Nanobody substitutions against a bacterial cyclophilin-like domain-containing protein

The target is a cyclophilin-like domain-containing protein from bacteria.

Target sequence: MKIQLSAGQTVLTATLLDNPTSRDFMALLPLTLTLKDYARTEKISDPPRKLSTEGAPPGSNASAGDITLYAPWGNLAIFYKDFGYASGLIPLGRIDSGVDMLAHLEGDVTFERIED

Starting nanobody, numbered sequentially rather than by an antibody scheme: QWQLVESGGGLVQAGGSLRLSCTASGFTFSTYYMAWYRQTAGNEREWVAFIKSDGQTNYAKSVKGRFTISRDNAKNTVYLQMNSLKPEDTAVYYCATASKDEDYDREYHWGQGTPVTVSS

The predicted pose of the binder on its target:
């Protein structure tokens, strides 16, 4: 499943996993979220509603490029640096290319479904 | 100067109940998110329950419907009511809070832990 992230002239693509959380996120698209930097490792934003955590692992590792949901706080987290294991972290997918541009994204980003 | 002190752990039979408490000092408790984690030997700490400053709660799937997190801001205390306990709930339970330094870390501050043993 492919999506696009766009902010002004910057456009990134990402590939989502097929799990209940990623399908619930896909159901919200097209969606504009304000991304904020957190801990100089990731961009975060709150989805407009809680996403499903059905079938999620107890935690997962985070690497640069990972798109995740942090279930304890309920926020979307898109990593641009490696982080490691976090309990409650649910993988949604990965940025296909341009992870280096992710660190510089701030403000409104539009997420849309695209064709493979 | 952050202090989190857990109490209420012990030995309990499967199907039983236990109430954990965590008393906090050294920070403005009412504005911080609080959590319970647990850990078995050789494993990572596992998220159990989370409570926001406004009282909203989230639970790990393995405990949802059985455990209840709550807070009393006047007493600087967070609670975990554990019902319908199972042997797989056996662990050291840690109280935790997240740093408010959003620029630099997601590190939690931890208590010393209180052991819980659920016998079959």
């Amino acid at each position: 499943m492919k999506i696009q992230l766009s902010a002004g002239q910057t456009v990134l693509t990402a590939t989502l996993l097929d799990n209940p959380t990623s399908r619930d996120f896909m159901a919200l698209l097209p969606l504009t979220l304000t991304l904020k930097d957190y801990a100089r490792t990731e961009k975060i934003s709150d989805p407009p509603r809680k996403l499903s955590t059905e079938g999620a692992p107890p935690g997962s590792n985070a690497s640069a490029g990972d798109i995740t949901l942090y279930a304890p706080w309920g926020n979307l987290a898109i990593f641009y640096k490696d982080f490691g294991y976090a309990s409650g972290l649910i993988p949604l997918g990965r940025i296909d290319s341009g992870v280096d541009m992710l660190a510089h994204l701030e403000g409104d980003v539009t997420f849309e479904r695209i064709e493979d | 100067q952050w202090q989190l002190v857990e109490s209420g752990g012990g030995l309990v039979q499967a199907g039983g109940s236990l109430r954990l408490s965590c008393t906090a000092s050294g920070f403005t408790f009412s504005t911080y998110y609080m959590a319970w984690y647990r850990q078995t030997a050789g494993n990572e700490r596992e998220w159990v329950a989370f409570i926001k400053s406004d009282g909203q709660t989230n639970y790990a799937k393995s405990v949802k419907g059985r455990f209840t997190i709550s807070r009393d801001n006047a007493k600087n205390t967070v609670y975990l009511q554990m019902n319908s306990l199972k042997p797989e709930d056996t662990a050291v339970y840690y109280c935790a809070t997240a740093s408010k330094d959003e620029d630099y870390d997601r590190e939690y501050h931890w208590g010393q832990g209180t052991p819980v043993t659920v016998s079959s």

All structures and outcomes here are computed predictions, and none has been confirmed by experiment.

Step 1. Lys52, in the binder's CDR2 loop, lies against the target's Trp73 and hydrogen-bonds to its backbone. What is the effect of changing lysine 52 to tryptophan?

Prediction: The variant underperforms the starting design in silico, so the start remains the incumbent, the best design so far. No reliable pose emerges. A bulky, rigid ring probably cannot reproduce the way lysine rests along Trp73 while reaching its backbone.

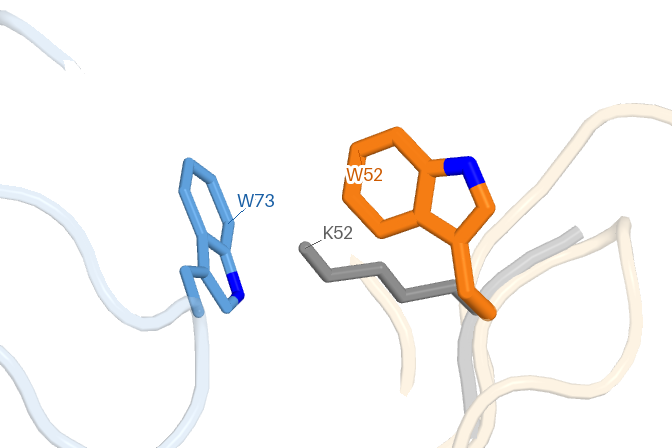
Lysine 52 to tryptophan near target Trp73, overlaid on the earlier pose, with the old side chain gray, the new one orange and target residues blue. Dashes in these pictures mark polar contacts in a single prediction; a bond that most other predictions lack is treated as absent in the text.

Step 2. The binder's Asn58, in CDR2, hydrogen-bonds to target Lys50 and the backbone of Pro72. In CDR3, Arg106 touches target Tyr38 and forms a salt bridge with Glu42, while Tyr108 hydrogen-bonds to target Tyr70 and Trp73. What follows from changing asparagine 58 to serine, arginine 106 to lysine and tyrosine 108 to histidine together?

Prediction: Predicted binding is reduced, and the binder's placement becomes uncertain. All three replacements are polar but shorter, so they may fall short of their partners, although no single one can be blamed.

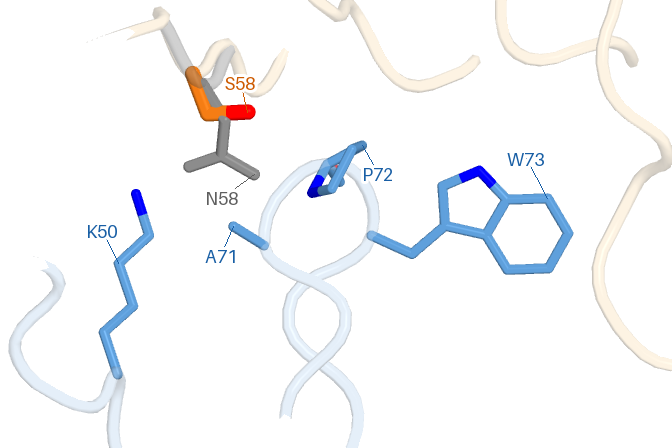
Asparagine 58 to serine, overlaid on the earlier pose, with target Lys50, Ala71, Pro72 and Trp73.

Step 3. Glu107, in the binder's CDR3, has no consistent contact with the target. How does changing glutamate 107 to lysine compare?

Prediction: This design outperforms the incumbent in silico and replaces it. Lys107 also lacks a lasting partner, but the backbone of binder Thr57 gains a hydrogen bond to target Lys50. Any benefit seems indirect, since the contacts at 107 do not explain it.

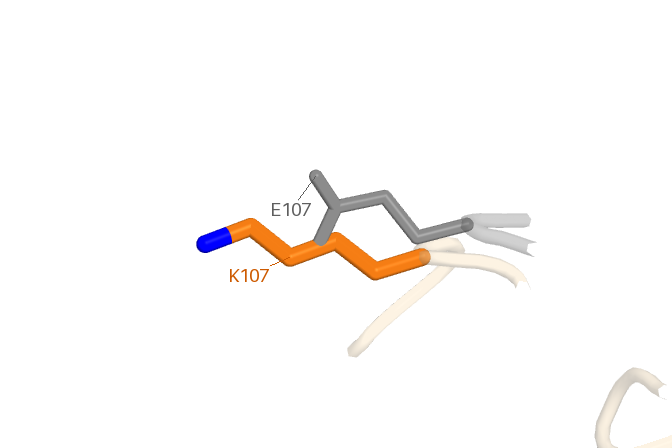
Glutamate 107 to lysine, with no target residue near enough to draw.

Step 4. Binder Asn58 donates or accepts hydrogen bonds at target Lys50 and the Pro72 backbone. What happens on changing asparagine 58 to aspartate?

Prediction: Predicted binding is sharply reduced, with no dependable pose. A negative charge might seem to suit Lys50, but aspartate lacks the amide's hydrogen-bond donor. It would probably face the carbonyl of Pro72 with an oxygen unable to bond to it.

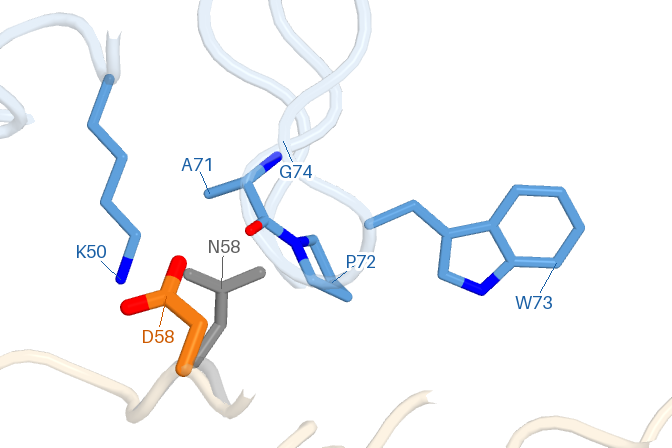
Asparagine 58 to aspartate, overlaid on the earlier pose, near target Lys50, Pro72 and Trp73.

Step 5. In the binder's CDR1, Phe29 makes no regular target contact and Tyr33 rests on target Trp73. Binder Tyr108 hydrogen-bonds to target Tyr70. How does the design fare on changing phenylalanine 29 to isoleucine, tyrosine 33 to histidine and tyrosine 108 to phenylalanine?

Prediction: It underperforms by a wide margin in silico, and its contacts cannot be read with confidence. Losing the hydroxyl at 108, shrinking the ring at 33 and disturbing CDR1 at 29 could each contribute.

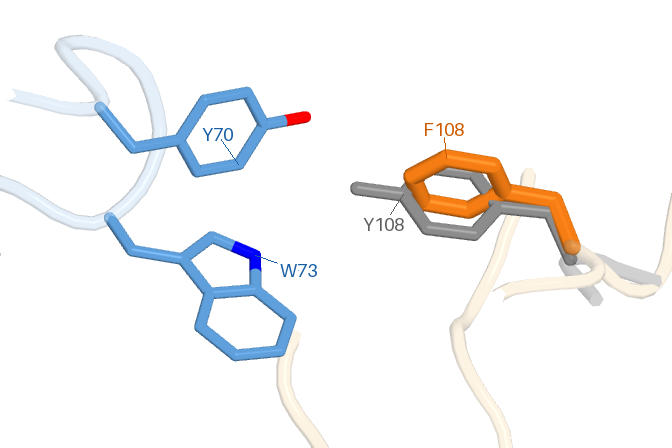
Tyrosine 108 to phenylalanine beside target Tyr70 and Trp73.

Step 6. In the incumbent, Arg106 lies against target Tyr38 and Phe83 and pairs with the charge of Glu42. What comes of changing arginine 106 to lysine alone?

Prediction: Predicted binding is essentially unchanged, and the incumbent stays. Lys106 keeps no persistent target contact, so the contacts do not explain the tolerance. Retaining a flexible, positive side chain may be enough in this version of the loop.

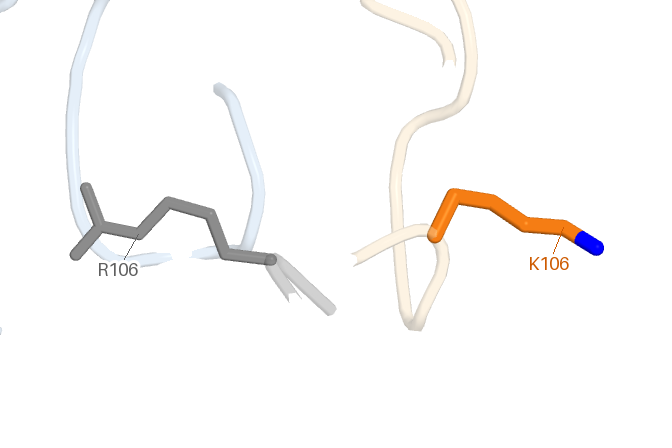
Arginine 106 to lysine, with the earlier binder overlaid on the new pose and no target residue near enough to draw.

Step 7. The same binder arginine spans two target rings, Tyr38 and Phe83, and the acidic Glu42. What is the result of changing arginine 106 to tyrosine?

Prediction: The variant underperforms heavily in silico and has no trustworthy pose. Unlike lysine, tyrosine gives up both positive charge and flexibility, which probably makes it a poor fit beside Glu42.

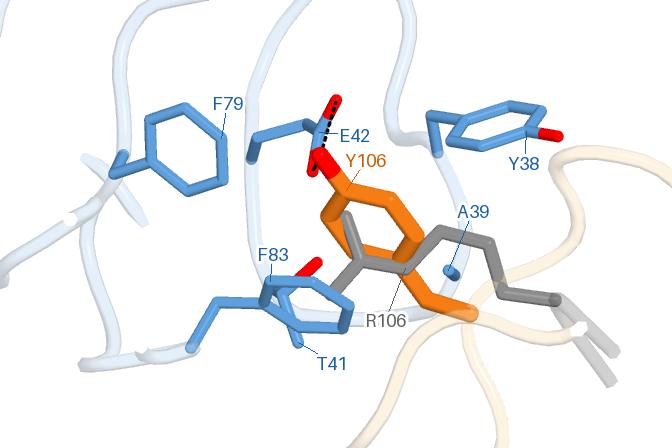
Arginine 106 to tyrosine among target residues including Tyr38, Glu42 and Phe83.

Step 8. Phe50, in the binder's CDR2, presses against target Pro72 and Trp73. What does changing phenylalanine 50 to asparagine do?

Prediction: Predicted binding is greatly reduced, and the complex is no longer confidently modelled. The proline and tryptophan rings offer a largely nonpolar surface, which a small polar amide is unlikely to cover well.

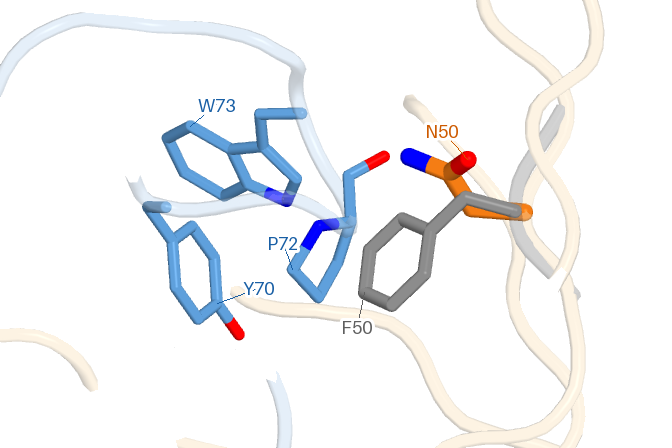
Phenylalanine 50 to asparagine, overlaid on the earlier pose, with target Tyr70, Pro72 and Trp73.

Step 9. Binder Lys52 leans on target Trp73 and bonds to its backbone. How does changing lysine 52 to arginine turn out?

Prediction: Predicted binding is reduced, leaving the pose in doubt. The charge is preserved, so charge alone appears insufficient. Together with step 1, this suggests that the site prefers lysine's slim chain and compact tip to a broad, flat group.

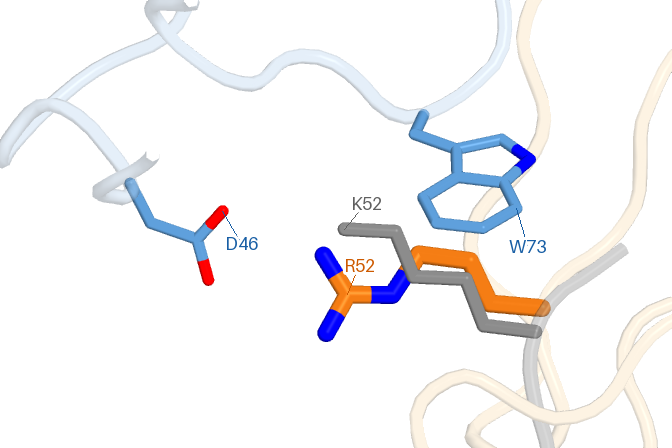
Lysine 52 to arginine near target Asp46 and Trp73.

Step 10. The binder's Tyr33 sits against target Trp73. What is the outcome of changing tyrosine 33 to threonine?

Prediction: In silico, the design falls far behind the incumbent and cannot be placed reliably. Threonine keeps a hydroxyl but is probably too short to replace the ring's contact with Trp73.

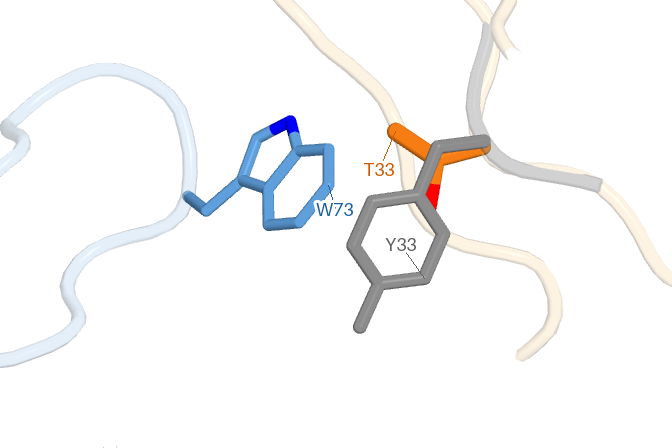
Tyrosine 33 to threonine, overlaid on the earlier pose, beside target Trp73.

Step 11. Starting again from binder Tyr33 against target Trp73, what about changing tyrosine 33 to histidine alone?

Prediction: This variant also underperforms in silico, though less severely than the threonine one. Its pose is uncertain, but the order of tyrosine, histidine and threonine suggests that a smaller aromatic ring preserves part of the packing.

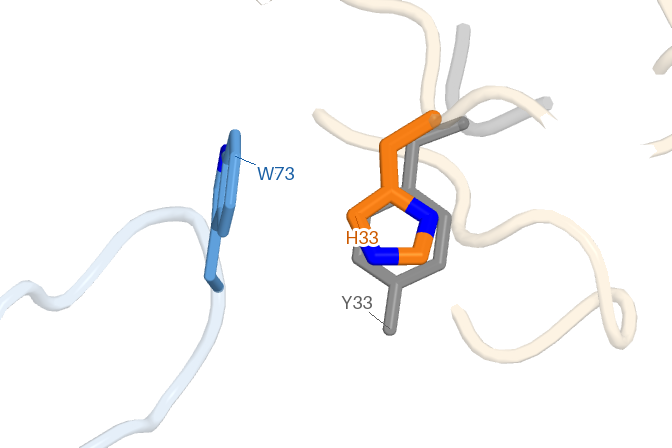
Tyrosine 33 to histidine beside target Trp73.

Step 12. Binder Tyr33 touches target Trp73. In CDR3, the backbone of Ser99 hydrogen-bonds to target Tyr38, and Tyr108 bonds to target Tyr70. What follows from changing tyrosine 33 to leucine, serine 99 to phenylalanine and tyrosine 108 to proline?

Prediction: Predicted binding is strongly reduced, and no clear arrangement emerges. Two interface rings disappear, while the proline and the added bulk at 99 may distort CDR3. Their separate effects are unknown.

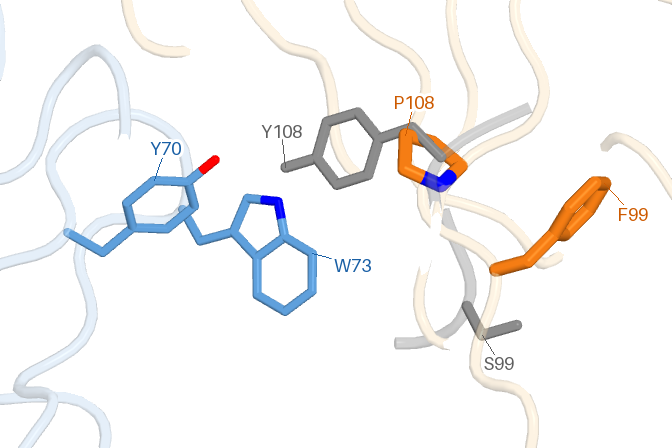
Tyrosine 108 to proline and serine 99 to phenylalanine, overlaid on the earlier pose, with target Tyr70 and Trp73.

Step 13. Binder Tyr108 shares a hydrogen bond with target Tyr70. How does the design respond to changing tyrosine 108 to aspartate?

Prediction: It underperforms markedly in silico, without a credible pose. Aspartate probably cannot reach Tyr70 and would put a charge near aromatic surface. Whether the tyrosine's ring or its hydroxyl matters more remains open.

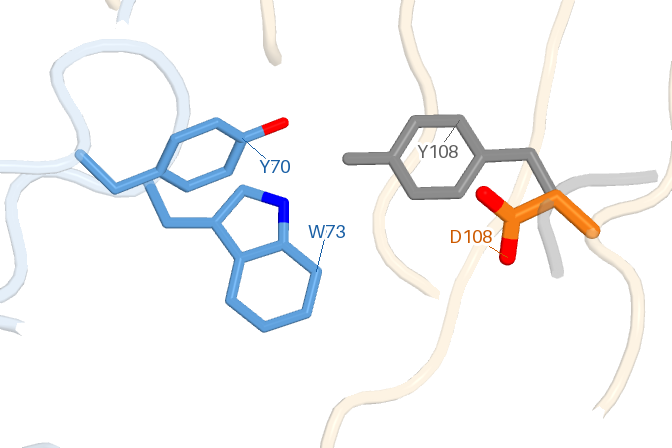
Tyrosine 108 to aspartate, overlaid on the earlier pose, with target Tyr70 and Trp73.

Step 14. Asp105, in the binder's CDR3, has no stable partner on the target. What is the effect of changing aspartate 105 to alanine?

Prediction: Predicted binding is improved, and this variant becomes the incumbent. Ala105 nestles against target Tyr38 and Phe83, while binder Arg106 gains a backbone hydrogen bond to Tyr38 and contact with target Tyr70. A methyl group likely suits these rings better than a carboxylate, which is costly to remove from water, and lets the loop settle closer.

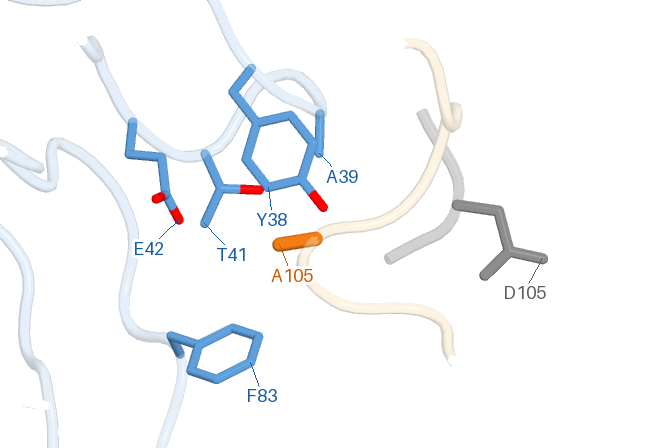
Aspartate 105 to alanine, with the earlier binder overlaid on the new pose, near target Tyr38, Glu42 and Phe83.

Step 15. The binder's Gln56 in CDR2 and Lys107 in CDR3 make no sustained target contact, while its Lys100, also in CDR3, touches target Trp73. What happens on changing glutamine 56 to aspartate, lysine 100 to glutamate and lysine 107 to glutamate?

Prediction: The combination outperforms the incumbent by a wide margin in silico and is carried forward. Asp56 forms a salt bridge with target Lys50, and Glu100 forms another with target Lys36 while still touching Trp73. Binder Glu102 now lies against target Tyr38 and hydrogen-bonds to it. Glu107, which reverses step 3, remains without a partner. The new charge pairs plausibly explain the gain, but none of the substitutions is tested alone in this design.

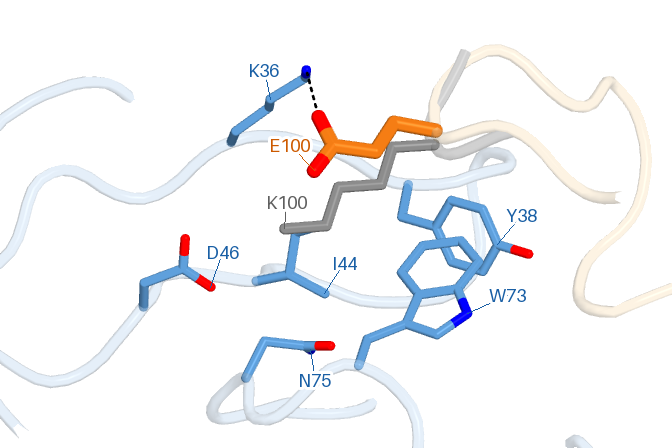
Lysine 100 to glutamate among target residues including Lys36, Tyr38 and Trp73.

Step 16. Binder Arg106 now bonds through its backbone to target Tyr38, forms a salt bridge with Glu42 and lies against Tyr70 and Phe83. What does changing arginine 106 to lysine do here?

Prediction: Predicted binding is greatly reduced, so the incumbent stays. The binder shifts, and Lys106 touches only Phe83. Binder Tyr104 takes up contacts with target Tyr38 and Glu42, but binder Glu100 loses its bridge to target Lys36, and binder Glu102 parts from Tyr38. The same substitution is neutral in step 6, which suggests that this more closely engaged CDR3 relies on arginine to hold it in position.

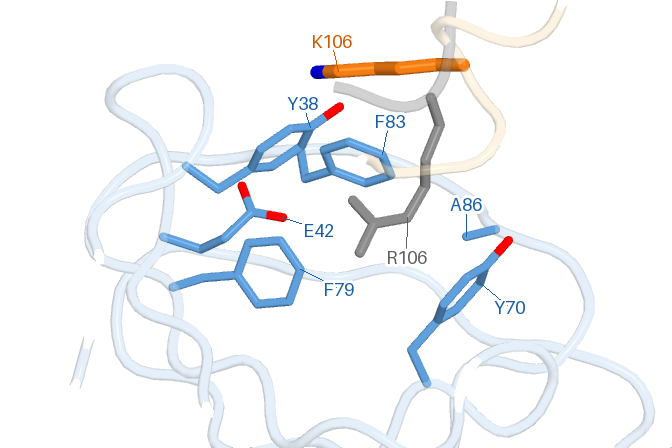
Arginine 106 to lysine among target residues including Tyr38, Glu42, Tyr70 and Phe83.

The best design overall is the incumbent from step 15, which far outperforms the start in silico and has a confidently modelled interface. Its net substitutions are glutamine 56 to aspartate, lysine 100 to glutamate and aspartate 105 to alanine.

Final sequence: QWQLVESGGGLVQAGGSLRLSCTASGFTFSTYYMAWYRQTAGNEREWVAFIKSDGDTNYAKSVKGRFTISRDNAKNTVYLQMNSLKPEDTAVYYCATASEDEDYAREYHWGQGTPVTVSS

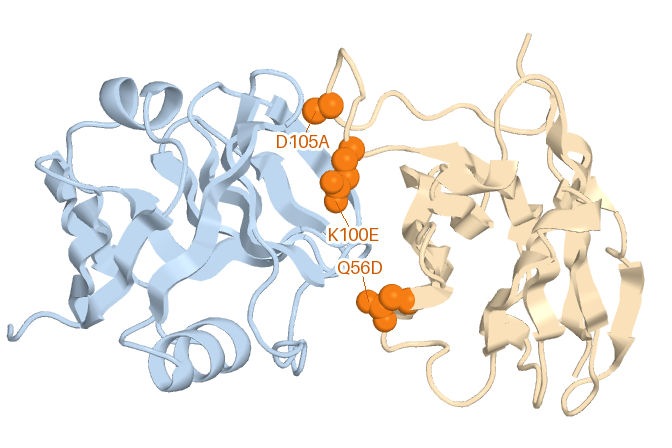
The whole final complex, with the target pale blue, the binder pale orange and side chains that differ from the start as orange spheres.

The predictions favor a binder that surrounds the target's Pro72 and Trp73 with large aromatic side chains and well-matched hydrogen bonds. On the binder, that means Tyr33, Phe50 and Tyr108, a slender lysine at 52 and an amide at 58. Framework Trp47 adds contact with target Ala71, Pro72, Ser87 and Gly88, and framework Glu44 with target Tyr85, though neither position is varied here.

Around the target's Tyr38, Phe83 and Glu42, the predictions favor a small nonpolar residue at binder position 105 and arginine at 106. Acidic residues at binder positions 56 and 100, facing target Lys50 and Lys36, are favored as part of a combined change. Binder position 107 shows no settled charge preference.

The changes to avoid, by these predictions, are shrinking the binder's rings at 33, 50 or 108, enlarging Lys52, placing aspartate at 58, 105 or 108, and putting tyrosine at 106. Even exchanging arginine and lysine calls for caution, since a swap tolerated in one design can cost much of the predicted binding in another.